Designing a minibinder against RimP

The target is ribosome maturation factor RimP from Chitinophagaceae.

Target sequence: MSDTLEKIKAFTEPLLEGTDIFIVNIKIKPTNNIKLFLDSDTGLSVDKSVRVNRKLYHLIEESGMFPDGDFSLEVSSPGVDEPLGSWRQYKKNVGRTVLVTNNENAEQTGVLKEVSEEKIVLEVKIPKKKETQIVEIPFSDIKSTVVQIIF

Starting binder sequence: RRFRVYMFRFPVPYPPPGEESGETEEELEERIRRRARRRIRRILRDNGLADVERFERLIRDQIDRRVEEAARSGGRYHFRLWLEYEED

All structures and binding effects here come from computation, not from measurement.

1. What happens when the starting binder takes F3->E, F10->L, N47->M and R80->V? The predicted effect is strongly negative. Binder F3, in the first strand, lies against target L44, S45, V46 and S49, and binder R80 against target Y57, but the variant cannot be placed reliably. A carboxylate probably suits the partly oily patch around position 3 poorly, though any of the mutations could contribute.

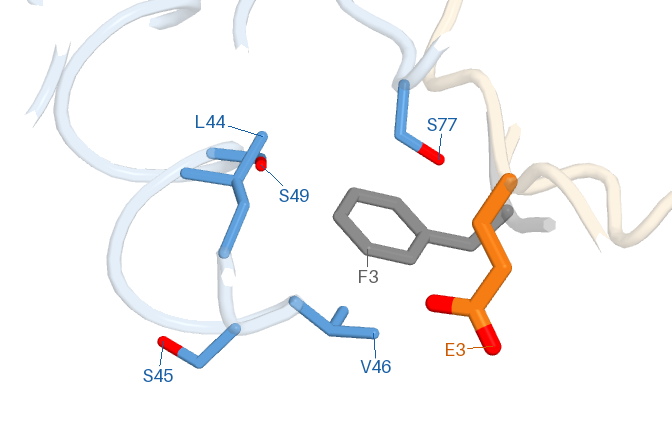
Binder F3->E near target L44, S45, V46 and S49, with the old side chain gray, the new one orange and target residues blue. Here and below, any dashes link polar atoms that lie close in one sampled model; the text counts only contacts that most of the models share.

2. How does the binder fare with R1->E, R2->L, V5->F and D46->L? The predicted effect is heavily negative, with no dependable pose. Leucine cannot reproduce the salt bridge from binder R2 to target E82. Binder V5 rests against target V50 and N53 while pairing its backbone with target V75, so a bulky ring there may pry the strands apart.

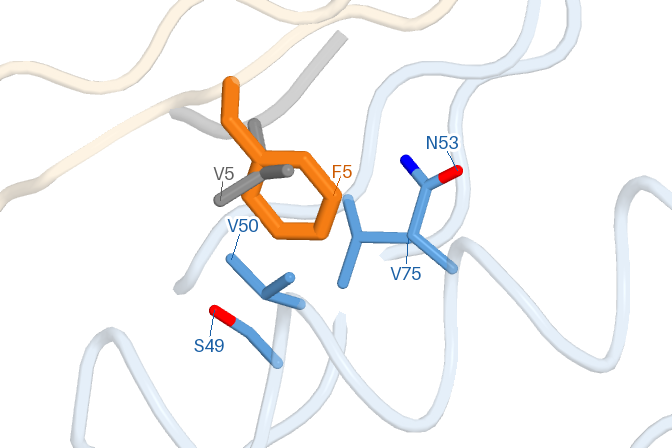
Binder V5->F beside target S49, V50, N53 and V75.

3. What about R4->H, F8->H and R9->H in the binder's first strand, with R80->E in its second? These have a large negative predicted effect and leave the pose uncertain. In the running best, binder R4 and R9 form salt bridges with target E74 and E61, respectively. Histidine is shorter and mostly neutral, so it probably replaces neither well.

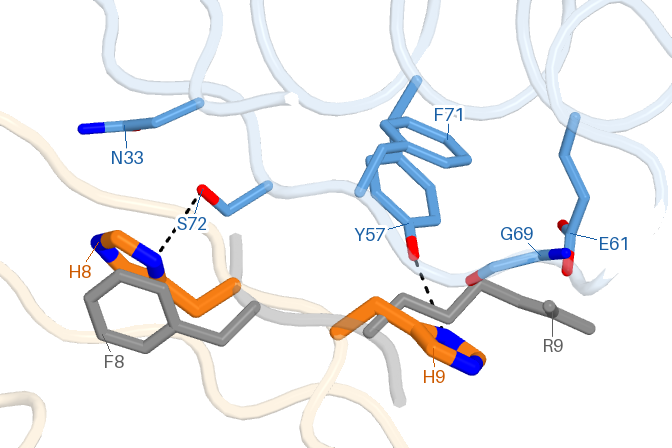
Binder R9->H and F8->H among target Y57, E61, F71 and S72.

4. Where do M7->W, F10->K and R39->Y take the binder? The predicted effect is sharply negative, and no trustworthy complex emerges. Binder M7 leans on target Y57 and pairs its backbone with target L73, an arrangement that rigid tryptophan may crowd. Tyrosine also lacks the charge that links R39, in the binder's first helix, to target D70.

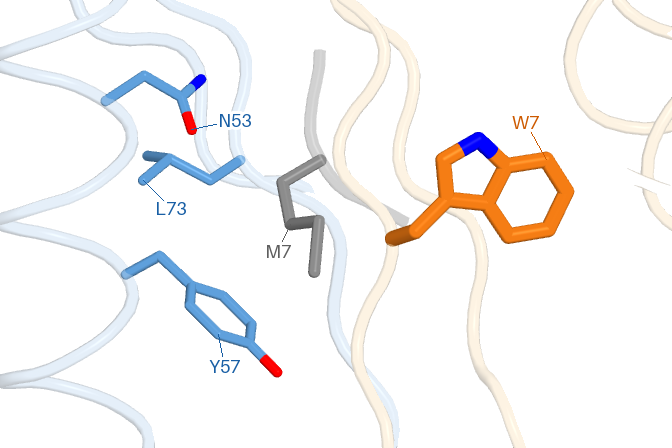
Binder M7->W next to target N53, Y57 and L73.

5. What follows from R4->K, Y6->L, R9->M and E84->A in the binder's strands? The predicted effect is negative. Binder M9 still touches target Y57, but loses arginine's hydrogen bonds and its salt bridge to target E61. Binder K4 fails to keep the bridge to target E74, and binder A84 lets go of target V50. These losses plausibly add up, and the starting design remains the running best.

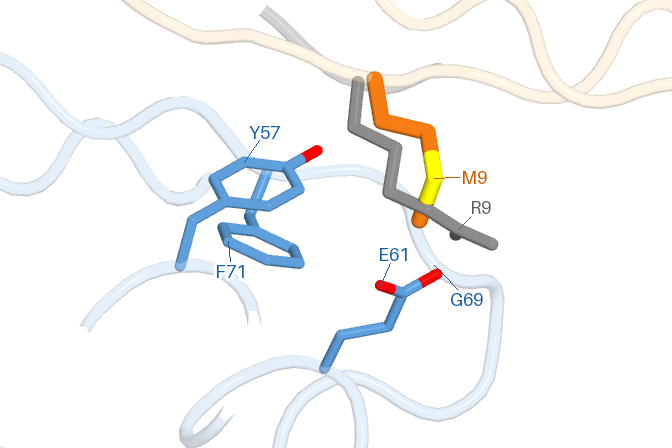
Binder R9->M with target Y57, E61, G69 and F71.

6. How does the binder respond to R9->Q, P11->V and D46->E? The predicted effect is positive, making this the running best. Binder Q9 gives up the salt bridge to target E61 but keeps hydrogen bonds to target Y57, G69 and F71. Where binder P11 only rests against target D70, V11 makes a backbone hydrogen bond, perhaps using the amide hydrogen that proline lacks. Binder E46 only grazes the target, while neighboring N47 gains a hydrogen bond to target S72.

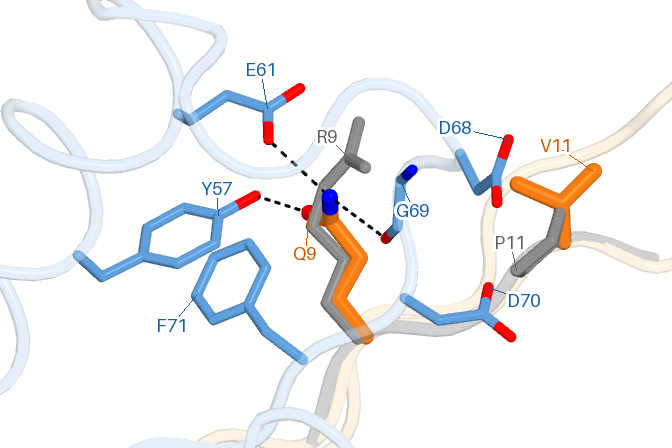
Binder R9->Q and P11->V near target Y57, E61, G69, D70 and F71.

7. What if the binder's first strand now carries F3->M, Q9->Y and F10->N? A strongly negative effect is predicted, without a reliable pose. Tyrosine may be too large to reproduce the hydrogen bonds from binder Q9 to target Y57 and G69. The binder also loses its ring beside target V46, so the cause cannot be pinned to one position.

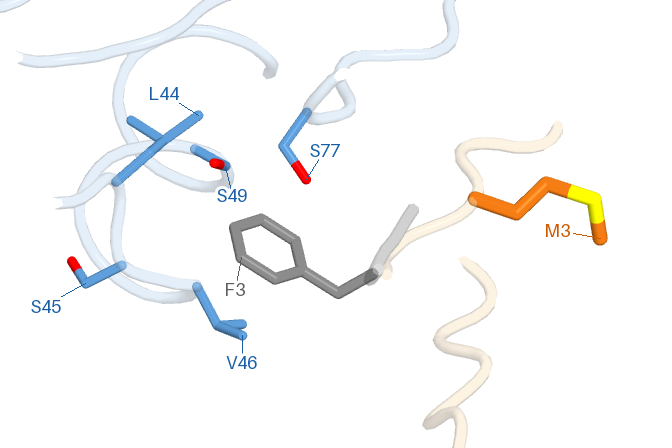
Binder F3->M beside target L44, S45, V46 and S49.

8. What do V5->T, F10->I, E84->I and E86->Q do for the binder? Their predicted effect is severely negative, and the complex is unresolved. Binder V5 and E84 both touch target V50 in the running best. Threonine resembles valine in shape but brings a hydroxyl to that nonpolar contact, which is one possible cause.

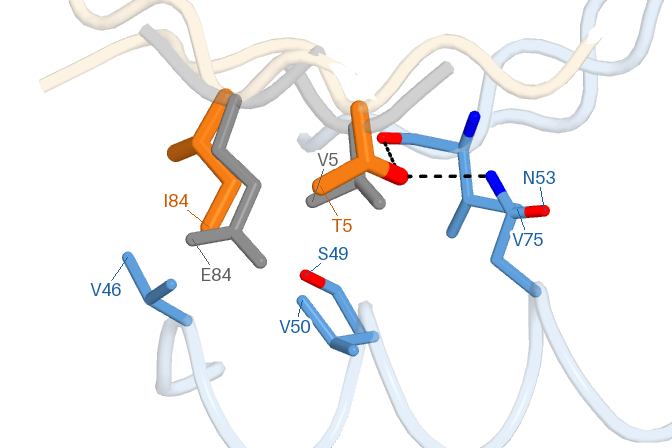
Binder V5->T and E84->I around target V46, V50, N53 and V75.

9. And if E84->I comes with just R60->Q, in the binder's second helix? The pair has a positive predicted effect and joins the running best. Binder I84 keeps the contact with target V50, where a hydrocarbon plausibly fits better than a carboxylate. Binder position 60 has no lasting target contact before or after, while binder E46 gains a hydrogen bond to target N33. This suggests that E84->I alone does not explain trial 8.

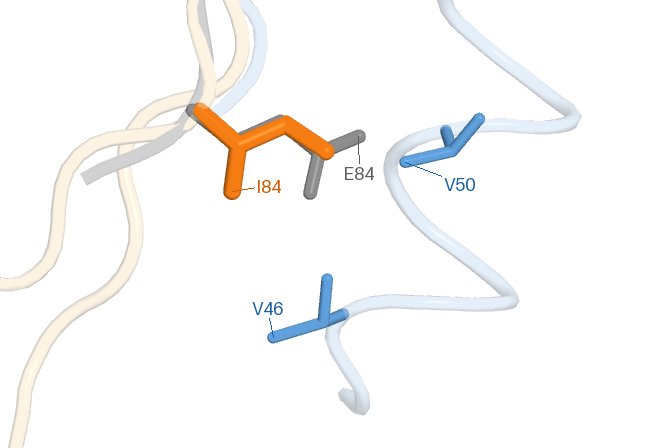
Binder E84->I with target V46 and V50.

10. What comes of giving the binder R2->L, F3->V, Q9->M and R39->D? The predicted effect is strongly negative, with no credible placement. Aspartate at binder position 39 could repel target D70, the salt-bridge partner of the arginine it replaces. Methionine at binder position 9 cannot supply glutamine's side-chain hydrogen bonds, echoing trial 5.

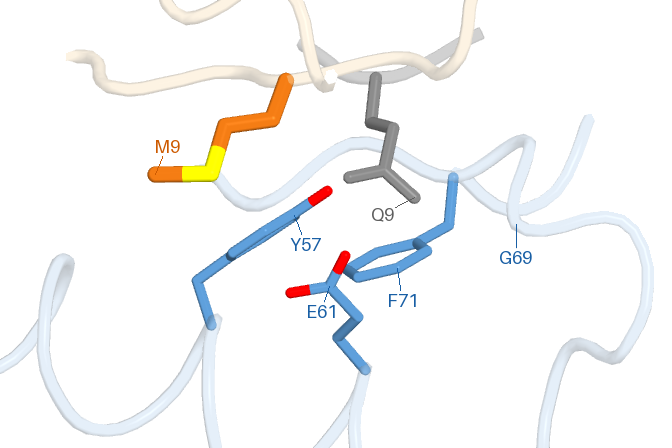
Binder Q9->M among target Y57, E61, G69 and F71.

11. How do the aromatic mutations F8->W and R80->F affect the binder? They have a large negative predicted effect and leave no dependable pose. By now binder R80 has a hydrogen bond to target Y57 and a salt bridge to target E61, and phenylalanine can make neither. Binder F8 sits against the small target S72, where tryptophan may lack room.

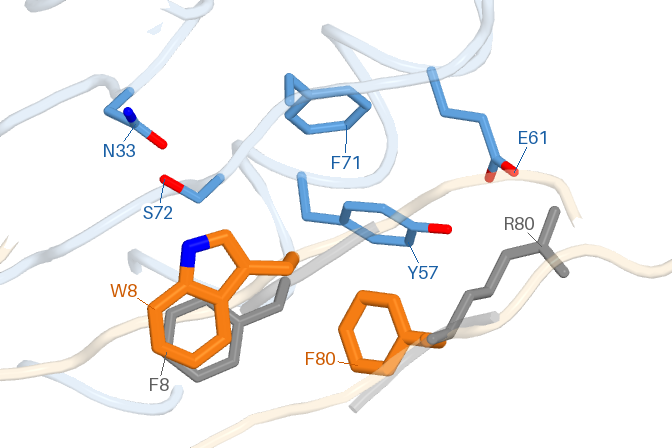
Binder F8->W and R80->F near target N33, Y57, E61 and S72.

12. What about R2->Y and R76->N in the binder's loops, with E46->L and N47->L in its first helix? The predicted effect is heavily negative, and the pose is in doubt. Binder E46 and N47 both hydrogen-bond to target N33, and also reach target T31 and S72, respectively. Leucine side chains cannot form such bonds, which may release the helix. The replaced arginines also bond to target backbone, at S77 and D68.

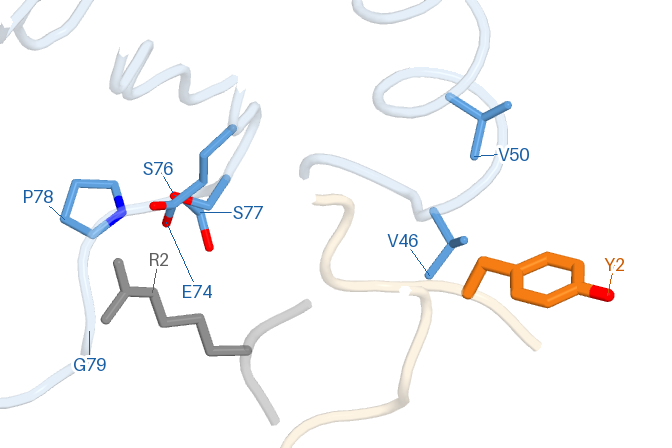
Binder R2->Y with target E74, S76, S77, P78 and G79.

13. Where do Y6->I, F55->A, A71->V and W82->L leave the binder? The predicted effect is positive, and all four enter the running best. Binder I6 keeps tyrosine's contact with target E74. Binder L82 meets target V50 instead of R54 and Y57, possibly consolidating the nonpolar patch, while binder positions 55 and 71 stay off the interface. Binder Q9 gains a hydrogen bond to target E61, yet backbone bonds to target F71 and D70 disappear, so the contacts explain the gain only partly.

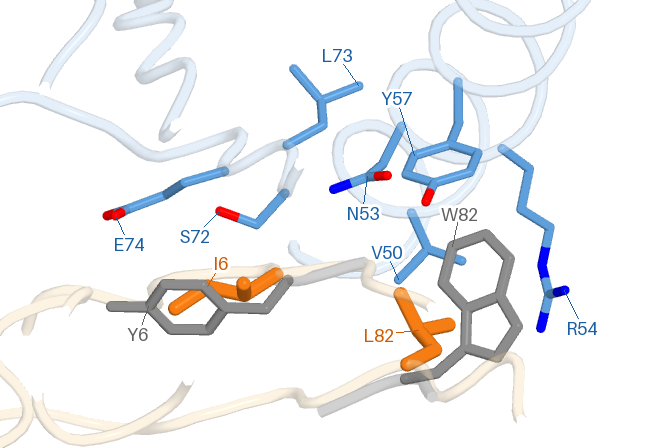
Binder Y6->I and W82->L beside target V50, R54, Y57 and E74.

14. What happens with V5->M, M7->E, F8->Y and N47->Y in the binder? A sharply negative effect is predicted, with no settled complex. Methionine lengthens the compact binder V5 beside target V50, and glutamate puts a charge where binder M7 lies on target R54 and Y57. Either could disturb strand pairing, while tyrosine may disrupt binder N47's bonds to target N33 and S72.

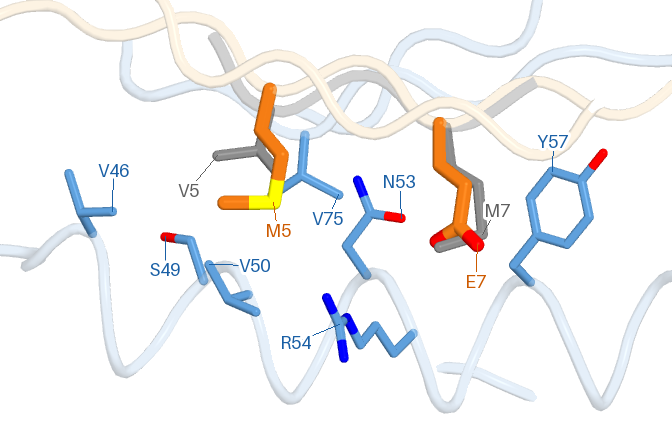
Binder V5->M and M7->E among target V50, N53, R54, Y57 and V75.

15. How does the binder take R2->Y, V5->E, N47->T and R80->D? The predicted effect is strongly negative, and the pose shifts. Binder E5 loses valine's contact with target V50 and its backbone bonds to target N53 and V75, perhaps because a charge is costly to bury there. Binder Y2 and T47 lose their predecessors' hydrogen bonds, and binder D80 cannot bridge to target E61.

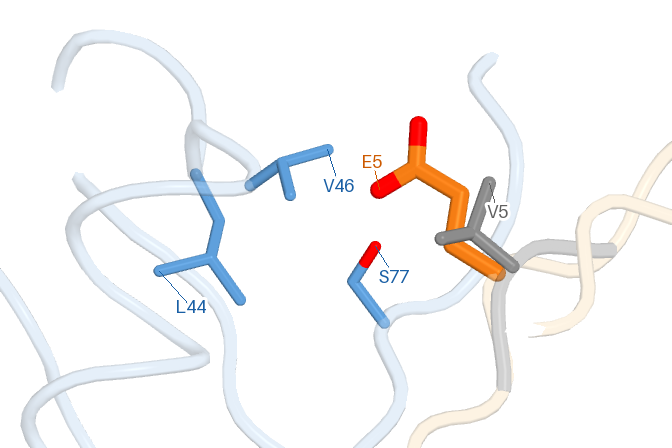
Binder V5->E near target L44, V46 and S77.

16. What do F3->Y, I6->T, Q9->L and E46->Y bring to the binder? Their predicted effect is severely negative, leaving the placement unreliable. Leucine cannot replace the hydrogen bonds from binder Q9 to target E61 and G69. Binder positions 3 and 6 also gain hydroxyls, which may spoil their packing against target V46 and E74.

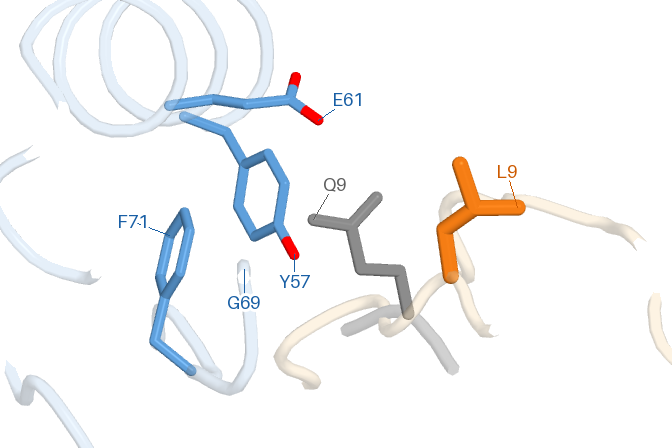
Binder Q9->L beside target Y57, E61, G69 and F71.

17. What results from F3->V, F8->I, E23->L and R66->N in the binder? The predicted effect is positive, and the variant becomes the running best. Binder V3 still meets target V46, suggesting that a ring is unnecessary there. Binder I8 loosens the contact with target S72, and binder positions 23 and 66 remain without steady target contacts. Binder Q9 loses its bond to target E61, but binder Q9 and V11 regain backbone bonds to target F71 and D70, so the strand may sit better.

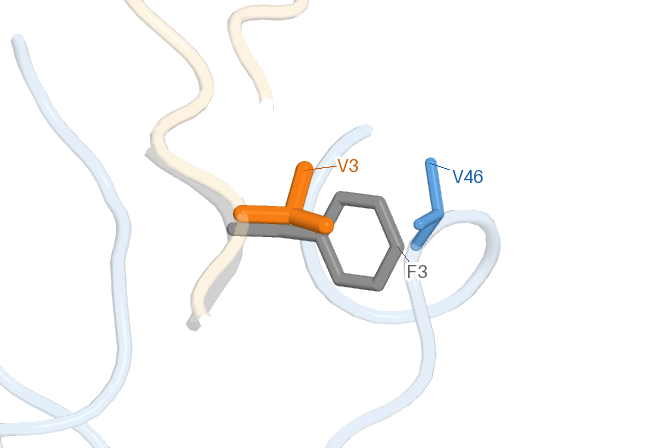
Binder F3->V next to target V46.

The overall best design combines the mutations of trials 6, 9, 13 and 17, and its predicted effect relative to the start is strongly positive.

Final binder sequence: RRVRVIMIQFVVPYPPPGEESGLTEEELEERIRRRARRRIRRILRENGLADVERAERLIQDQIDRNVEEAVRSGGRYHFRLLLIYEED

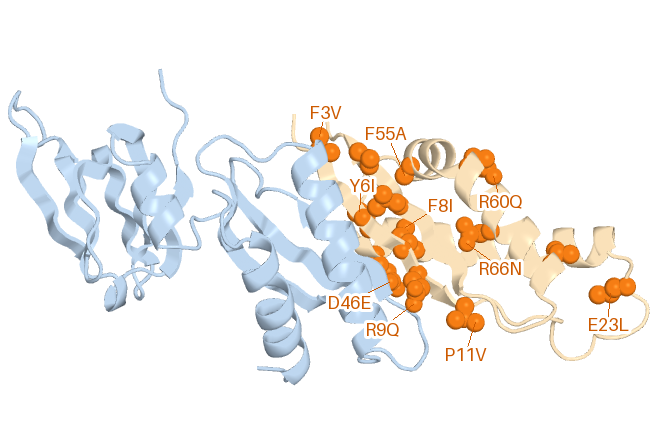
The final complex, with the target pale blue, the binder pale orange and side chains that differ from the start as orange spheres.

What, then, does this target want? The predictions favor a binder strand whose positions 5, 7 and 9 pair backbones with target V75, L73 and F71, extended by a backbone bond from binder V11 to target D70. They favor aliphatic side chains at binder positions 3, 5 and 84 against target V46 and V50, with flexible methionine at 7 and polar glutamine at 9 beside target Y57. Around that core, the favored binder offers arginines to target acids: R2 and R4 to E74, R39 to D70, and R80 to E61. Polar binder E46 and N47 hydrogen-bond to target N33.

Because every trial combines mutations, individual preferences remain inferences. The predictions nevertheless argue against bulkier or polar replacements for binder V5, hydrophobic or aromatic residues at binder position 9, and giving up binder M7, R39, N47 or R80.